# Editing a minibinder against a GRAM domain-containing protein

A phenylalanine on a β-strand, with an isoleucine in the adjoining loop, marked the binding site on this target, a GRAM domain-containing protein from Paenisporosarcina. The starting design was a helical minibinder of 80 residues.

Target sequence: MIMKPETKKKELNVPANLFRGIEAVGGRMKITETEIVFHPHKINVNRNDLTLKMSDIKEVGKRNTLYIVPNGLRIVVISGEEYKFVVNNRNKLIKRISEQISK

Starting binder: EEEEIDFSNYDELSPKQKKKYDKLYKKAEKKIEKVIKKGGSKKTKILEANEIIASVLISSENGGYYFFESMQKSFRKKIN

Co-folded model of the target and the binder:
Amino acid sequence: MIMKPETKKKELNVPANLFRGIEAVGGRMKITETEIVFHPHKINVNRNDLTLKMSDIKEVGKRNTLYIVPNGLRIVVISGEEYKFVVNNRNKLIKRISEQISK
Amino acid sequence: EEEEIDFSNYDELSPKQKKKYDKLYKKAEKKIEKVIKKGGSKKTKILEANEIIASVLISSENGGYYFFESMQKSFRKKIN
């Protein structure tokens, strides 16, 4: 599986919740060398995928929601739009994304 | 594969999943009751509740995020 055939960077595929206004959508976040893709679960009302190119990401950082949420992740793109997530192991994801956008 | 399971439907969960769901539900419920009592707009209460649910679920074993839609529906009823 991971051992052998591909020489490219490993993709991450982790659970995540995306906040779009007052709505929150559960799904999975895939992180590749060039993109972040959020795939809502098929049963979600908002079934649109979100694709962010690494080249369009200006910054990634922590966000604390309600002063008690230590799992918040924020991605800001060049246009100024913010994408707010709750993820497991946000430090790992921030590190990975920061590495990709600083190339 | 998780694709065929409707995690928003409690009755389709295994006994182990139901137990995990109930534990996480209680954690979220305690925090959300304060949001409901605090007052404020329905919109604000829904947002705050959803953030609490996401936080409670994502910090549990294996993320727990699969239960999000079911809990969101339940607590939205309480806010309405």

All structures and binding effects described here came from computation, not measurement. Each variant was made from, and compared with, the best design so far, called the template. Every edit was on the binder.

## I46→Y + E48→V + A54→I + Y65→L

In binder helix 2, I46 grazed target I22, E48 had no steady contact, and A54 lay against target N17, F19 and V86. Y65, in helix 3, packed on target P15 and H41 and hydrogen-bonded to R28.

The predicted affinity of this variant came out behind the template's, and it could not be placed reliably on the target. A branched isoleucine may have been too large for the alanine's space, although no edit was isolated.

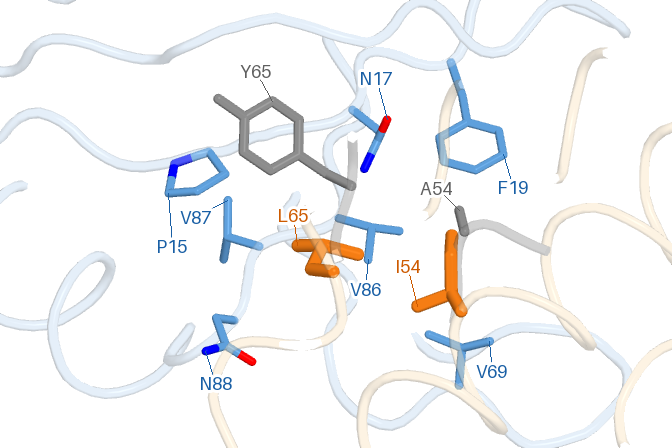
Y65→L and A54→I near target P15, N17, F19 and V86, with old side chains gray, new ones orange and target residues blue. Here and below, any dashes link polar atoms that lie close in one sampled model; the discussion ignores those that don't recur across predictions.

## N50→F + I52→F + Y65→M + E69→L

In helix 2, N50 hydrogen-bonded to the backbone of target I22, and I52 packed on target L66. In helix 3, Y65 met target P15, R28 and H41, while E69 brushed target G26 and N44.

According to the structural model, these edits greatly decreased binding, leaving no dependable pose. Phenylalanine cannot supply the asparagine's side-chain hydrogen bond, and the added rings may also have crowded helix 2.

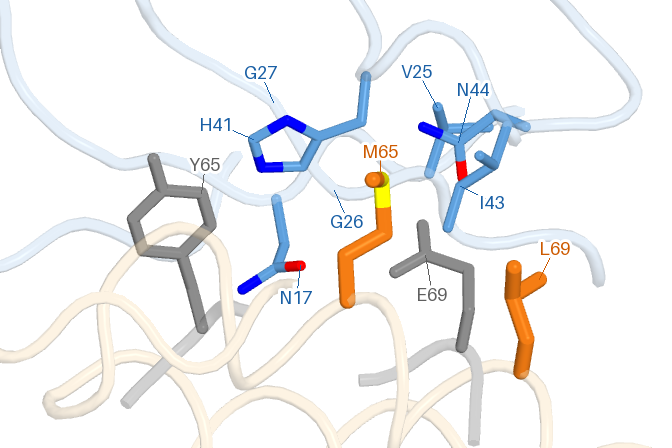
Y65→M and E69→L, laid onto the template's pose, near target G26, G27, H41 and N44.

## S8→Y + I46→L + E51→G + I52→A

Binder loop residue S8 had no steady partner, I46 grazed target I22, and I52 rested on target L66. E51 packed on target F19 and T65, hydrogen-bonded to T65 and formed a salt bridge with R63.

The edits likely made this a much looser binder than the template, and its position on the target was uncertain. Glycine removed the charge and packing surface of E51 and tends to destabilize helices, making it a plausible cause.

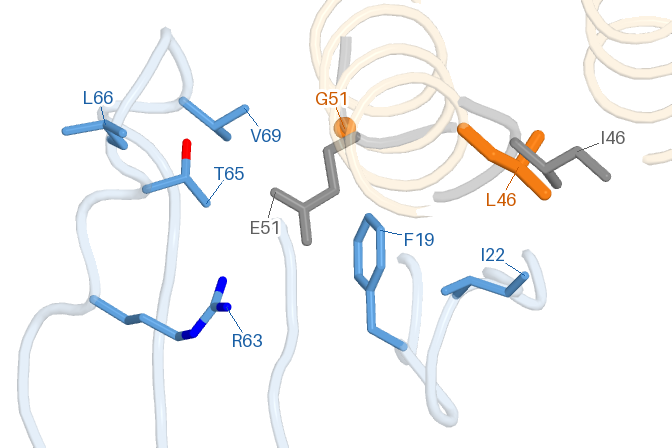
E51→G and I46→L near target F19, I22, R63 and T65.

## E51→I + S55→A + S59→N + E69→A

Besides E51, the partner of target R63, this variant changed lightly engaged residues. Binder S55 skimmed target I68, V69, N71 and V86; S59 brushed target N71; and E69 brushed target G26 and N44.

With these edits installed, the design was predicted to be an inferior binder, without a reliable pose. Isoleucine, like glycine, cannot pair with arginine, so both results were consistent with a need for the salt bridge.

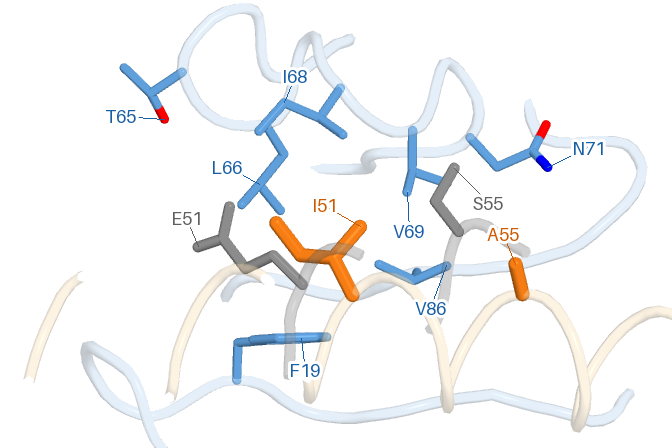
E51→I and S55→A near target F19, T65, V69 and N71.

## F7→Y + K78→L

Neither F7, in a binder loop, nor K78, in helix 3, touched the target steadily.

Predicted binding went up against the template, and this variant took its place. The new side chains made no steady contact either, but helix 2 gained packing: N50 on target F19, E51 on target V69 and I52 on target I68. The benefit may have been indirect, through the way the binder's helices settled.

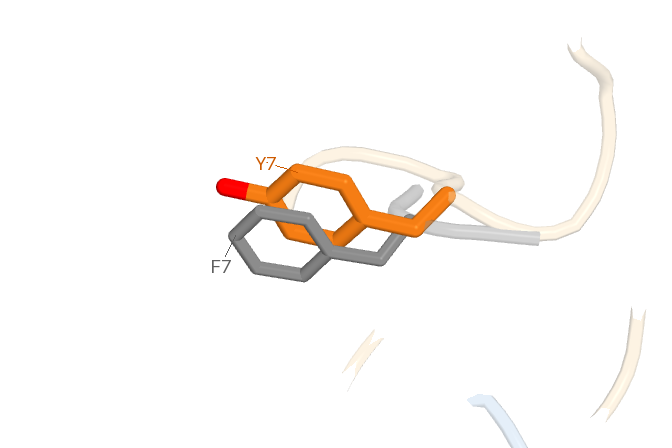
F7→Y, with no target residue close enough to be drawn.

## F68→M

F68, in binder helix 3, packed on target A24.

One would expect this variant to bind more tightly than the template, and it was carried forward. Methionine kept A24 and reached target N17, while binder Q72, a turn along the helix, began packing on target E23 and A24. Because the edit came alone, the credit was its own. A flexible, unbranched chain probably fitted this strand surface better than a rigid ring, letting the helix settle against it.

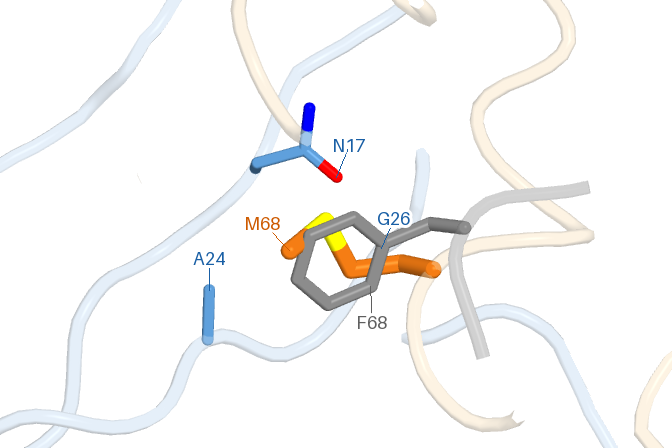
F68→M near target N17, A24 and G26.

## K38→R + N50→S + I58→A + Q72→D

K38, in helix 1, grazed target L66 and Y67. Binder N50 packed on target F19 and bonded to the I22 backbone. I58, in helix 2, sat among target P15, A16, V86, V87 and N88, and Q72 packed on target E23 and A24 and bonded to the A24 backbone.

The computed affinity fell far behind the template's, with no trustworthy pose. Alanine would leave much of the I58 site empty, the shorter polar residues might miss their backbone partners, and aspartate would bring negative charge near target E23.

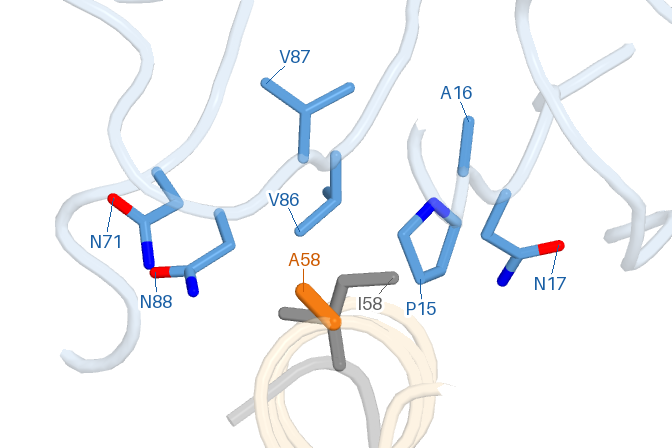
I58→A near target P15, A16, V86, V87 and N88.

## E4→R + K38→R + N50→A + Q72→M

Binder loop residue E4 formed a salt bridge with target K42, and K38 lay at the edge of target L66 and Y67. N50 and Q72 held the target backbone at I22 and A24, respectively.

The model indicated a large decrease in binding and could not settle on a pose. Neither alanine nor methionine could replace those amide hydrogen bonds, and arginine would face a like charge in target K42. Either change might have contributed.

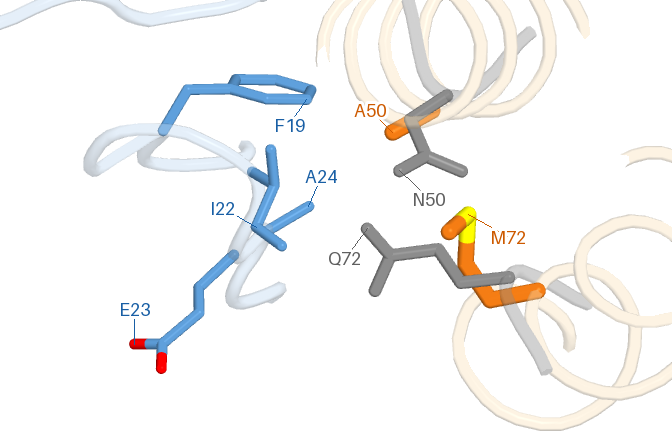
N50→A and Q72→M near target F19, I22, E23 and A24.

## S59→K + M68→Y

Binder S59 lightly touched target N71 and N88, while M68 packed on target N17 and A24.

This pair likely produced a far looser binder than the template, and no convincing pose emerged. Tyrosine restored a ring where methionine had outperformed phenylalanine, which made it the stronger suspect, though this variant could not exclude the lysine.

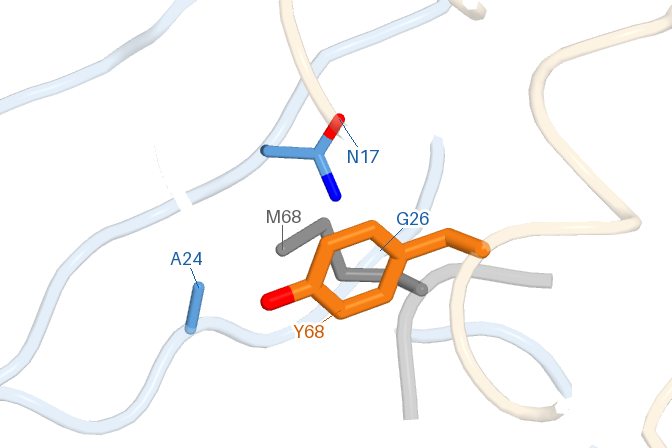
M68→Y near target N17, A24 and G26.

## S59→K + N62→D + G64→A + S74→D

Of these binder residues, only S59 reached the target, brushing N71 and N88. N62 and G64 lay in the loop before helix 3, and S74 lay within that helix.

With these edits in place, the design was predicted to be a superior binder and became the template. K59 grazed target P70 and N71, D62 grazed target P15, and A64 and D74 made no steady contact. Binder M68 gained packing on target G26. Such modest changes did not clearly explain the gain, although alanine may have stiffened the loop. Lysine at 59 was evidently tolerable here, which pointed to tyrosine in the preceding variant.

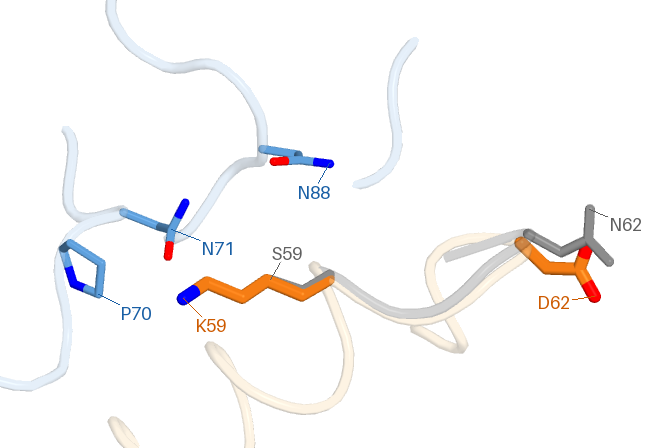
S59→K and N62→D near target P70, N71 and N88.

## D6→E + Y7→F + L47→M + A54→F

In this template, binder D6 brushed target I43, Y7 packed on target H41, and L47 covered target F19 and I22. A54 fitted against target N17, F19 and V86, its backbone hydrogen-bonding to N17.

Modelled binding was sharply down against the template, and the placement was unreliable. As with isoleucine earlier, a large side chain at 54 may have held helix 2 off the strands, though both enlargements came with other edits.

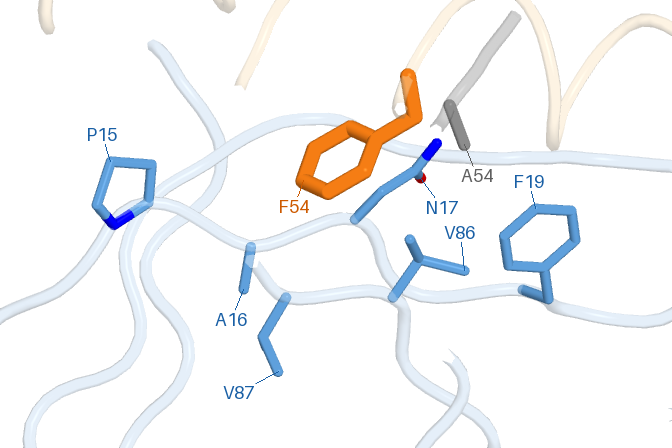
A54→F near target N17, F19 and V86.

## K45→Q + M68→Y

K45, in binder helix 2, had no steady target partner. M68 now spanned target N17, A24 and G26.

One would expect this variant to bind much more weakly than the template. Q45 still made no steady contact, and Y68 retained only A24. Binder Q72 lost its packing on target E23 and A24 and its backbone hydrogen bond. The ring apparently disturbed the next turn of helix 3 as well as its own site.

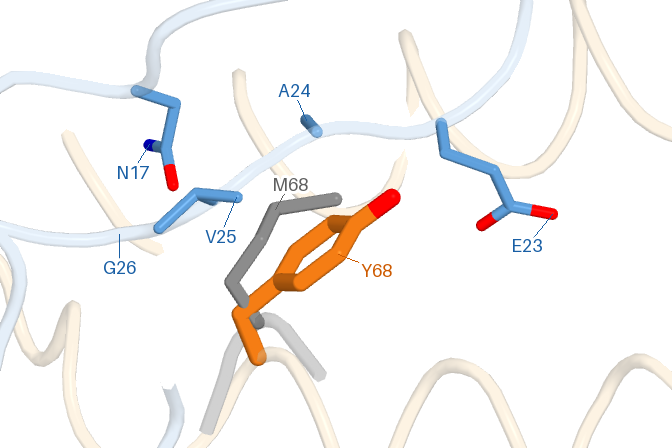
M68→Y near target N17, E23, A24 and G26.

## K43→E + M68→Y

Binder K43, in helix 2, packed on target I22, and M68 lay across target N17, A24 and G26.

The predicted affinity came out well behind the template's. E43 only skimmed I22, Y68 again kept just A24, and Q72 lost the same interactions. The repeated pattern implicated tyrosine more than the charge reversal.

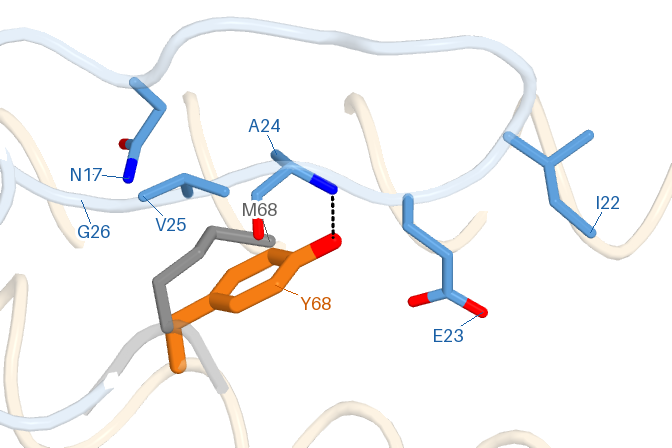
M68→Y near target N17, I22, E23, A24 and G26.

## K20→L + M68→Y

K20, in binder helix 1, had no steady contact with the target, whereas M68 met target N17, A24 and G26.

According to the model, binding decreased greatly. L20 found no steady partner, Y68 packed on A24 alone, and Q72 again let go of target E23 and A24. Tyrosine was never tried by itself, but similar losses with different companion edits strongly suggested that it was responsible.

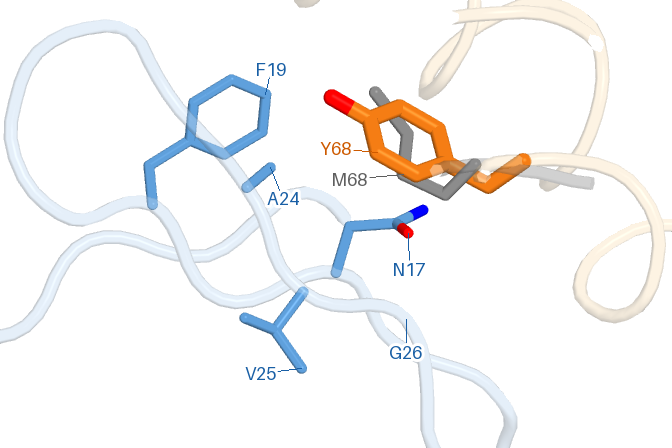
M68→Y near target N17, A24, V25 and G26.

## K43→E + K59→N + Y65→V + E69→D

Binder K43 packed on target I22, and K59 grazed target P70 and N71. Y65 spread over target P15, G26, G27, R28 and H41, while E69 brushed target A24 and V25.

These edits likely made a tighter binder, which became the template. E43 still packed on I22, and N59 hydrogen-bonded to N71. V65 kept P15, G26 and G27 and added target A16, giving up R28 and H41. D69 lightly touched target N44 and R47, and binder E51 lost its hydrogen bond to target T65.

The new amide contact and a compact valine against the small strand residues were plausible contributors, but neither was isolated. N59 and E43 had each appeared in a poorer variant, a reminder that a combination's result need not describe every member.

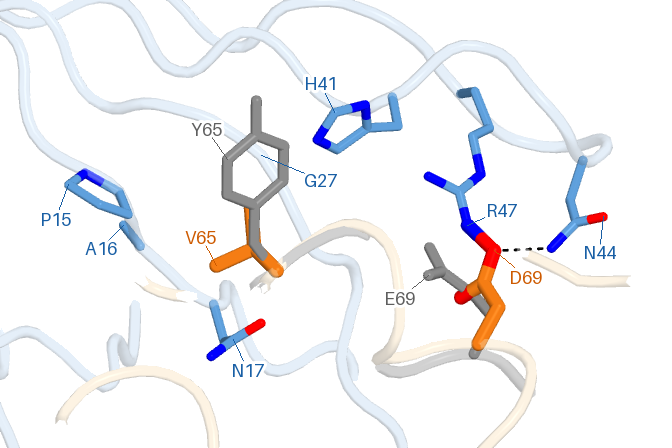
Y65→V and E69→D near target P15, A16, G27, N44 and R47.

## D6→E + E48→P + I58→L + Y66→L

Binder D6 grazed target I43, E48 packed on target L66, and Y66 rested on target H41. I58 nestled among target P15, A16, N71, V86, V87 and N88.

With these edits installed, the design was predicted to be a markedly inferior binder, with no reliable pose. Proline lacks the backbone NH that a helix needs and may have distorted helix 2, so the result said little about leucine at 58 alone.

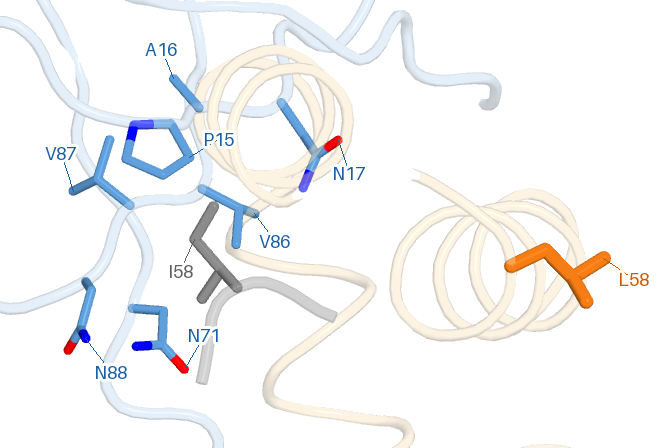
I58→L, laid onto the template's pose, near target P15, A16, V86, V87 and N88.

## The resulting design

The best design was the K43→E + K59→N + Y65→V + E69→D variant. It also inherited F7→Y, K78→L, F68→M, N62→D, G64→A and S74→D. Its predicted binding was far better than that of the starting design, and its interface was modelled with confidence.

Final binder: EEEEIDYSNYDELSPKQKKKYDKLYKKAEKKIEKVIKKGGSKETKILEANEIIASVLINSEDGAVYFMDSMQKDFRKLIN

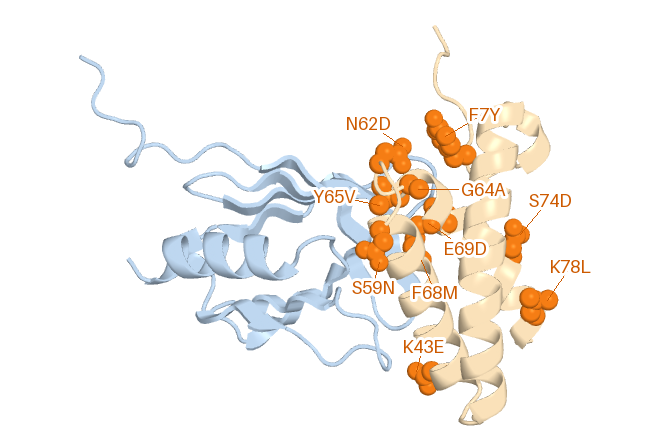
The whole final complex, with the target pale blue, the binder pale orange and side chains that differ from the start as orange spheres.

## What the predictions favored

Along binder helix 2, the predictions favored hydrophobic residues fitted to the target's surface: L47 over target F19 and I22, I52 on target L66, a small A54 against target N17, F19 and V86, and I58 among target P15, A16 and V86 to N88. Polar partners accompanied them, with N50 bonding to the target's I22 backbone, E51 pairing with target R63, and S55 and N59 bonding to target N71.

On helix 3, they favored compact V65 over target P15, A16, G26 and G27, with Y66 on target H41. The best-supported preference was flexible methionine at 68, across target N17, A24 and G26. Beyond it, Q72 held the target's A24 backbone and R76 formed a salt bridge with target E23.

The clearest thing to avoid was an aromatic ring at binder position 68. On the weaker evidence of combined edits, the predictions also discouraged bulk at 54, shrinking I58, proline or glycine within helix 2, and removing the polar groups of N50, E51 or Q72.